# Minibinder variants against the ribosomal processing protease Prp

The target is the ribosomal processing cysteine protease Prp from Entomoplasmatales.

Target sequence: MILAKIFKTNNEIISFNISGHAESNKFGEDLVCAAVTGIINGALNALDLKFGNNLELIVKKNEIVINVKENNNLIQELLEFLMIQLETISIQYPKNFKIEGMI

Starting binder: DSNVTVEVTLPKKDGKTKTYEMTAREVLEMLKNEARYMARLMAGEEVDSEFAEFFDFDDPESFEAGFMNMTGGFMAAYADALEEEAEAENN

Co-folded model of the target and the binder:
């Protein structure tokens, strides 16, 4: 199961923490976890490319952390759209992917 | 935002590419449609979609790469479009 924790202050996203990993022991579950992992990694690539100096991006074996060091409106737009993509999946597949936090 | 466009070039599953010219709003809609497409596929629906050419469903790693390429490409293009709109407003 993959878990995303979203941290907000003053109605702005300041941190994403994504933990867990895809397991390959069940059909169907691999595809959901693969989709979530792909979306997050694609977002990391874009965020690093455009705003790498404004963000702290930590990638570990089973954990990804996005911390906002120096915020701006463009960063908030991208983080909000990442959240929308992930929410769409979590509503359909709550056993495979879950979002927690103050949304 | 309707006047500024950016190019988005995405790899397809057959190794070729597809290029879009889009405004920030159009890129946003494509990001939303990607999420909707994925949700329908995971629910077991058979969908005929413009996104089907970017995904290989026989291999979880290829499926993951498809979403990585699409999300990364559209999100970077969205950022570029917003930056260009901000610059145009300063003129």
């Amino acid at each position: 199961m993959i878990l995303a924790k979203i941290f907000k202050t003053n109605n702005e996203i300041i941190s994403f923490n994504i933990s867990g990993h895809a397991e390959s022991n069940k059909f169907g579950e691999d595809l959901v976890c693969a989709a979530v992992t792909g979306i997050i990694n694609g977002a990391l690539n874009a965020l690093d490319l455009k705003f790498g100096n404004n963000l702290e991006l930590i990638v570990k074996k089973n954990e990804i952390v996005i911390n906002v060091k120096e915020n701006n409106n463009l960063i908030q737009e991208l983080l909000e759209f990442l959240m929308i993509q992930l929410e769409t999946i979590s509503i359909q597949y709550p056993k495979n992917f879950k979002i927690e936090g103050m949304i | 935002d309707s006047n500024v466009t950016v190019e988005v070039t995405l790899p397809k599953k057959d190794g070729k590419t597809k290029t879009y010219e889009m405004t920030a709003r159009e890129v946003l809609e494509m990001l939303k449609n990607e999420a909707r497409y994925m949700a329908r596929l995971m629910a077991g629906e058979e969908v005929d979609s413009e996104f089907a050419e970017f995904f290989d469903f026989d291999d979880p790693e290829s499926f993951e790469a498809g979403f990585m390429n699409m999300t990364g490409g559209f999100m970077a293009a969205y950022a570029d479009a917003l930056e260009e709109e901000a610059e145009a407003e300063n003129n």

All structures and binding effects described here are computed predictions rather than experimental observations.

## M68Q

The first mutant puts a polar glutamine in place of Met68, which sits on the binder's second helix against target Gly38 and Asn41. With M68Q, affinity for the target will probably stay put, so the starting design remains the current lead. Glutamine touches the same residues, suggesting that a flexible side chain of similar length can do this job without being hydrophobic.

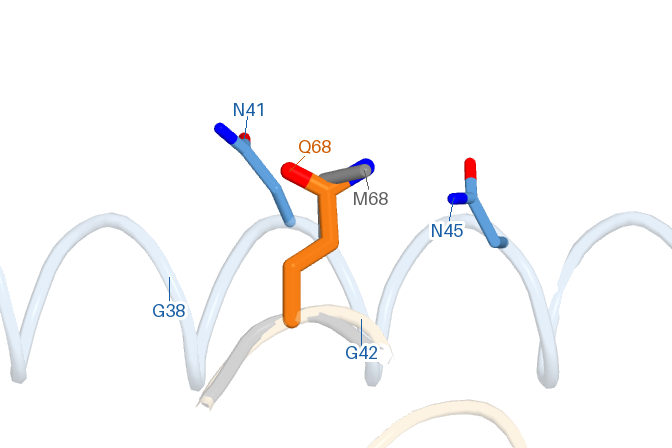
M68Q near target Gly38, Asn41, Gly42 and Asn45, with the old side chain gray, the new one orange and target residues blue. Each close-up shows one of several predicted models, with close polar atoms joined by dashes; the text goes by what most predictions agree on, which may be fewer bonds.

## F67A

Next door, binder Phe67 lies against target Ala35, Gly38 and Ile39, and this mutant trades it for alanine. For binding to the target, F67A is predicted to be highly beneficial, and it becomes the current lead.

Ala67 touches only Gly38. On the binder's first helix, Met38 now reaches target Ile39, while Met42 reaches target Ala35 and loses a backbone hydrogen bond to target Tyr93. The ring may have been crowding the target helix and keeping these methionines away from it.

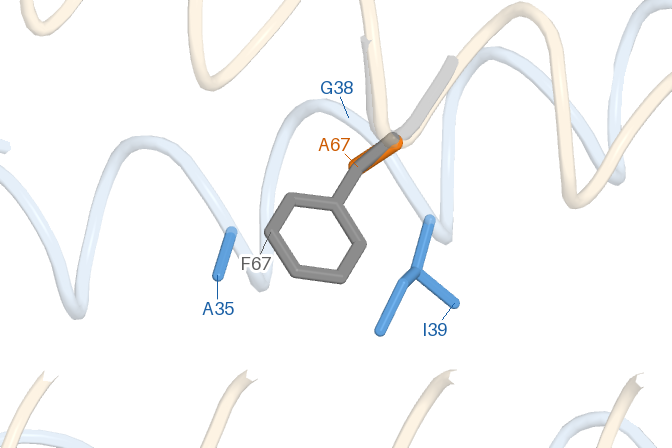
F67A beside target Ala35, Gly38 and Ile39.

## E84A

Glu84, farther along the binder's second helix, has no lasting contact with the target. Predicted affinity after E84A is unchanged, and the current lead keeps its glutamate. Alanine does not engage the target either, so the position probably lies too far from the interface to matter much.

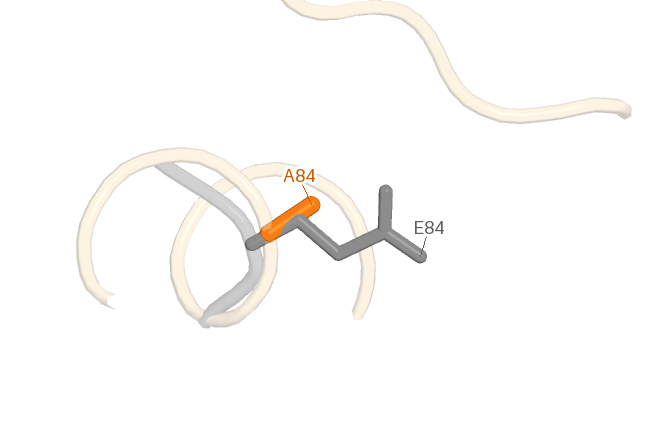
E84A, with no target residue close enough to be drawn.

## A67V

Binder Ala67, which rests on target Gly38, becomes a branched valine. In the A67V variant, the binder's modelled hold on the target is about the same, so alanine stays.

Valine adds contacts with target Ala35 and Ile39. Binder Phe63 also picks up target Ala34, while binder Thr71 loses target Ala43. Valine touches the same residues that phenylalanine did without the penalty, which points to the ring's size or shape as the earlier problem.

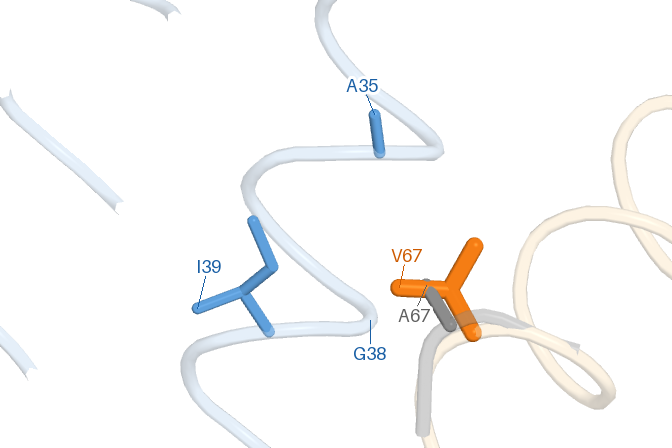
A67V beside target Ala35, Gly38 and Ile39.

## A35P

On the first helix, the binder's own Ala35 sits against target Gln85 and Thr88. The computed binding call for replacing it with proline is a gain, making F67A/A35P the current lead.

Pro35 keeps those contacts and adds target Ile89. Binder Arg36 now meets target Thr88 and binder Met38 meets target Ala35, although binder Leu31 stops packing against target Phe81 and Gln85. Proline often disrupts helices because it lacks a backbone NH. Here its compact ring may fill space near Ile89, or shift the helix into a better fit.

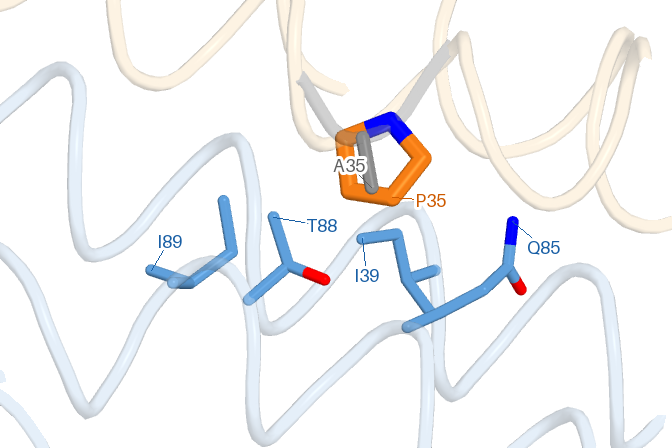
A35P with target Ile39, Gln85, Thr88 and Ile89.

## A39V

One turn along, binder Ala39 makes a backbone hydrogen bond to target Tyr93. The binder with valine here is predicted to match the current lead, and the replacement is not kept. Val39 nestles against target Thr88, Ile89, Gln92 and Tyr93. There appears to be room for it, but the contacts do not explain why the extra packing brings no benefit.

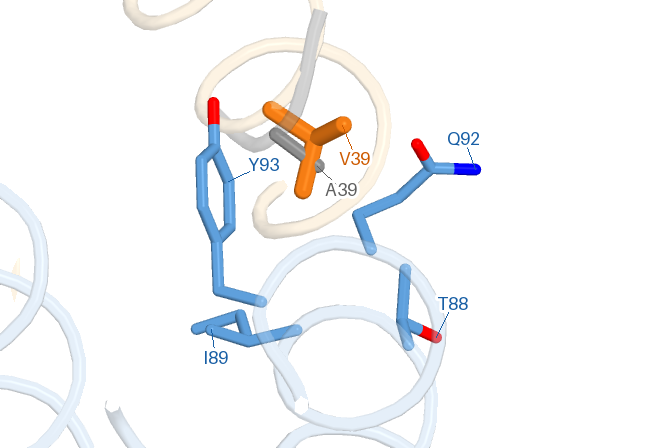
A39V among target Thr88, Ile89, Gln92 and Tyr93.

## M42I

Met42, on the binder's first helix, covers target Leu31, Val32, Ala35 and Tyr93. If it becomes isoleucine, affinity is expected to hold steady, so methionine stays. The shorter, branched side chain loses target Ala35 but keeps the rest, which seems to be enough cover for this hydrophobic patch.

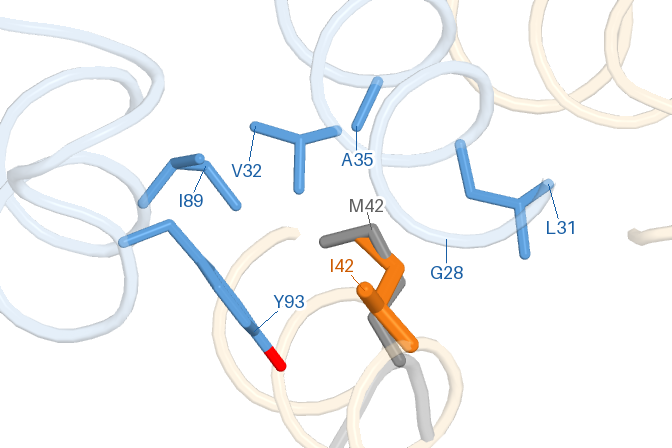
M42I with target Gly28, Leu31, Val32, Ala35, Ile89 and Tyr93.

## L82K

Toward the end of the second helix, binder Leu82 leans on target Leu74, and this mutant makes it a lysine. For binding, L82K is predicted to be beneficial, and the current lead becomes F67A/A35P/L82K.

Lysine preserves the Leu74 contact, as its long hydrocarbon stem allows, and binder Tyr78 gains packing against target Glu77. A positive charge near that acidic residue may also help, although no salt bridge appears in this model.

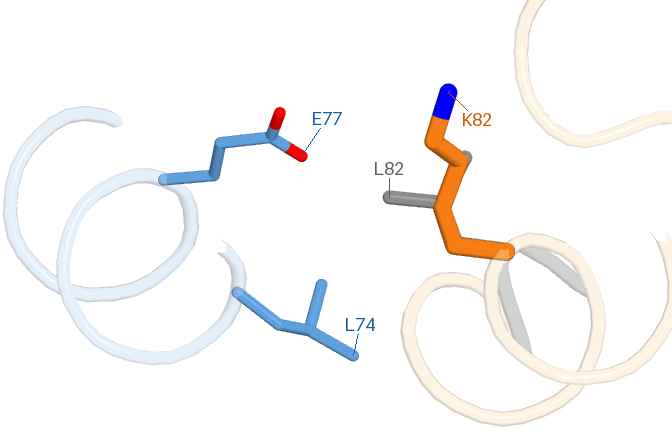
L82K near target Leu74 and Glu77.

## A39M

Binder Ala39, with its backbone hydrogen bond to target Tyr93, now becomes methionine. Computed affinity after A39M is essentially unchanged, and alanine is retained.

Like valine, methionine contacts target Thr88, Ile89, Gln92 and Tyr93. Meanwhile, binder Ala43 loses its own backbone hydrogen bond to Tyr93. Since neither larger residue helps, filling this space seems to be worth little.

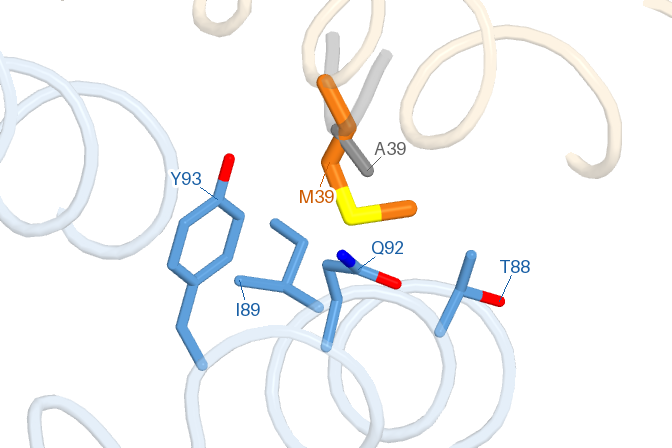
A39M among target Thr88, Ile89, Gln92 and Tyr93.

## Y78F

Tyr78, on the binder's second helix, lies across target Leu74, Glu77, Leu78 and Phe81 and forms a hydrogen bond to Glu77. Changing it to phenylalanine removes only the hydroxyl. In the Y78F variant, the predicted hold on the target is unchanged, and the current lead keeps tyrosine.

The hydrogen bond disappears while the ring retains its packing partners. That bond probably adds little, as is common where water can satisfy the same polar groups.

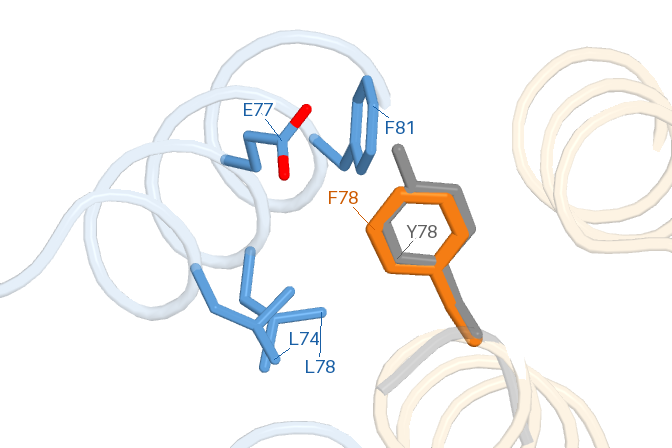
Y78F against target Leu74, Glu77, Leu78 and Phe81.

## A67F

This mutant returns phenylalanine to binder position 67, where alanine touches target Gly38, now with Pro35 and Lys82 present. The predicted binding call for A67F is a loss, so Ala67 stays.

The ring again spans target Ala35, Gly38 and Ile39. Binder Met42 gives up target Ala35 and touches target Gly28, while binder Met38 gains target Ile89 and Tyr93. This fits the earlier inference that a bulky group here interferes with how the binder seats, even as it adds contacts.

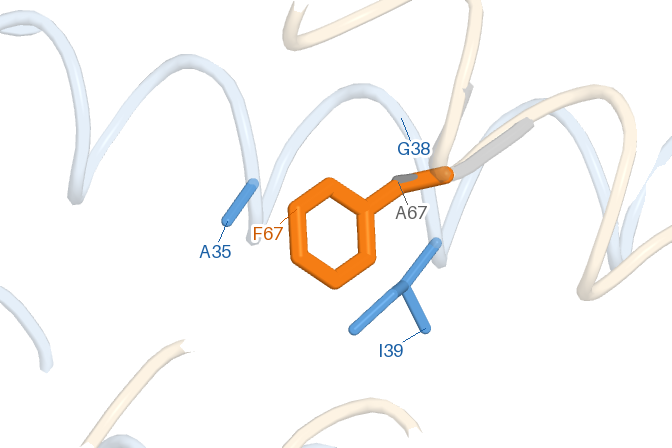
A67F beside target Ala35, Gly38 and Ile39.

## M38Y

Met38 reaches from the binder's first helix to target Ala35 and Ile39. The binder with tyrosine in its place is expected to match the current lead, which keeps methionine. Tyr38 meets the same target residues, so this position seems able to accommodate an aromatic ring without profiting from it.

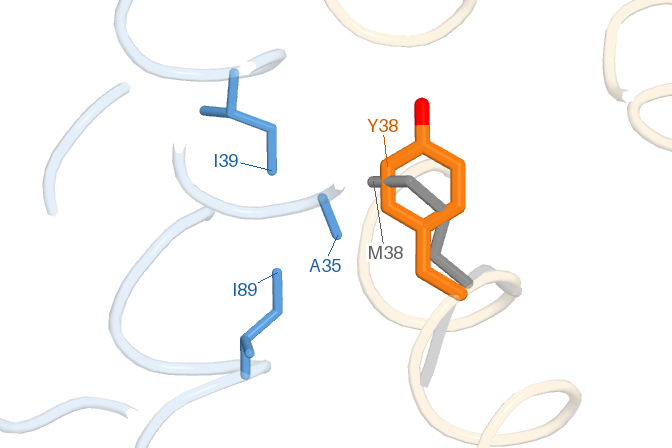
M38Y with target Ala35, Ile39 and Ile89.

## A79L

Ala79, on the binder's second helix, touches target Lys50 and Leu74. With leucine here, predicted affinity stays about level, and the replacement is set aside.

Leu79 extends to target Phe51 and Leu78 as well. Binder Thr71 gains a hydrogen bond to target Gln85, but binder Tyr78 loses touch with target Leu74. The larger side chain may redistribute the packing without improving it.

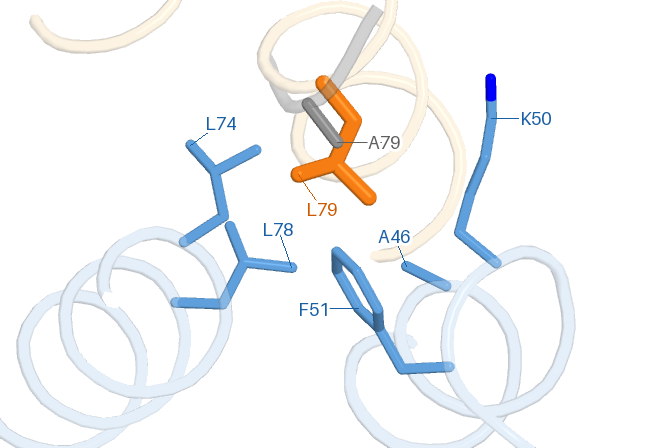
A79L among target Ala46, Lys50, Phe51, Leu74 and Leu78.

## D80V

The neighboring binder residue, Asp80, forms a salt bridge with target Lys50 and here becomes an uncharged valine. For modelled binding, D80V is inconsequential, so aspartate remains.

Valine only grazes Lys50, and binder Thr71 again gains a hydrogen bond to target Gln85. Either that compensates, or the salt bridge is worth little after the cost of drawing its charges out of water.

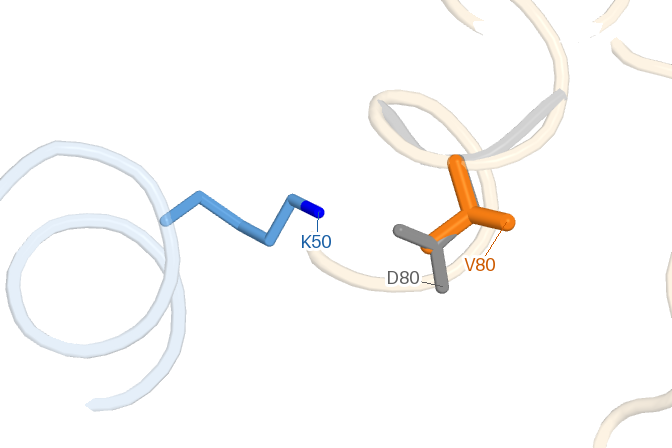
D80V next to target Lys50.

## T71S

Midway along the second helix, binder Thr71 fits against target Ile39, Gly42 and Ala43. Serine keeps its hydroxyl but drops its methyl group. The binder with T71S is predicted to perform on a par with the current lead, and threonine stays.

Ser71 gives up that packing and forms a hydrogen bond to target Gln85, which loses its bond to binder Glu34. Binder Met75 trades target Phe81 for target Ala46. These exchanges may roughly cancel.

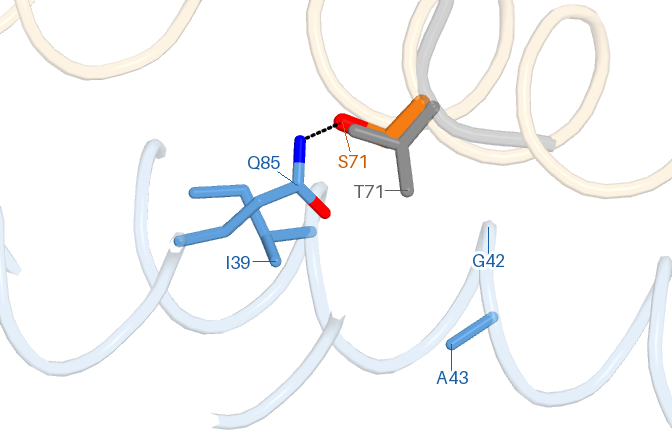
T71S with target Ile39, Gly42, Ala43 and Gln85.

## Y78M

Here a flexible methionine replaces binder Tyr78, which covers target Leu74, Glu77, Leu78 and Phe81 and hydrogen bonds to Glu77. With Y78M, affinity is expected to decrease, so the current lead stands.

Met78 holds on to only Leu78 and Phe81. Binder Lys82 forms a salt bridge with target Glu77, and binder Met75 and Glu83 reach target Ala46 and Leu74 respectively, but these do not make up the difference. Because phenylalanine is tolerated, the likely cause is the loss of the broad, flat ring.

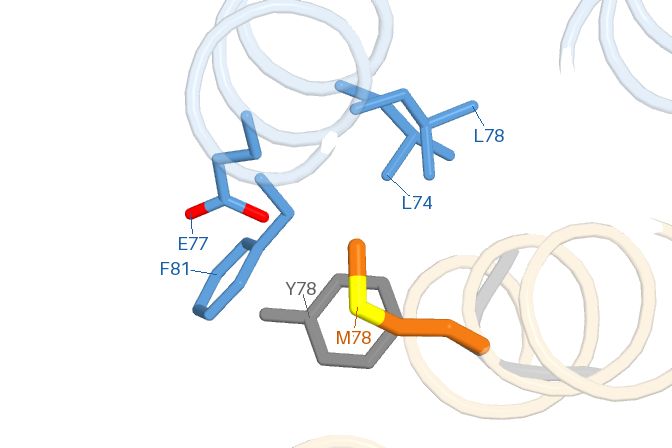
Y78M against target Leu74, Glu77, Leu78 and Phe81.

## F67A/A35P/L82K

The best design in the series carries F67A/A35P/L82K. It is predicted to bind far better than the starting design, and its interface is modelled with confidence.

Final binder: DSNVTVEVTLPKKDGKTKTYEMTAREVLEMLKNEPRYMARLMAGEEVDSEFAEFFDFDDPESFEAGAMNMTGGFMAAYADAKEEEAEAENN

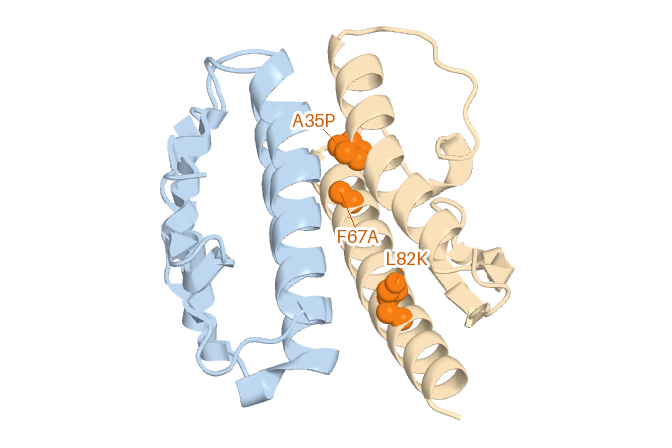
The final complex, with the target pale blue, the binder pale orange and the side chains of F67A/A35P/L82K as orange spheres.

## What Prp wants from a binder

The predictions favor two helices presenting a largely hydrophobic face. On the first, binder Met38 and Met42 cover the patch around target Ala35, with tyrosine acceptable at 38 and isoleucine at 42. Proline is preferred to alanine at binder position 35, facing target Gln85, Thr88 and Ile89.

On the second helix, the strongest preference is for a small side chain, alanine or valine, at position 67 opposite target Gly38. Binder position 78 favors an aromatic ring, with or without a hydroxyl, and position 82 favors lysine over leucine near target Leu74 and Glu77. Binder Phe63 and Met75 also supply hydrophobic contacts, though no mutant tests them.

The replacements to avoid, by these predictions, are a bulky phenylalanine at binder position 67 and a ringless methionine at 78. Larger residues at 39 or 79 bring no expected gain, and the side-chain hydrogen bond at 78 and the salt bridge at 80 each appear dispensable. The modelled interface seems to reward a good fit more than extra contacts.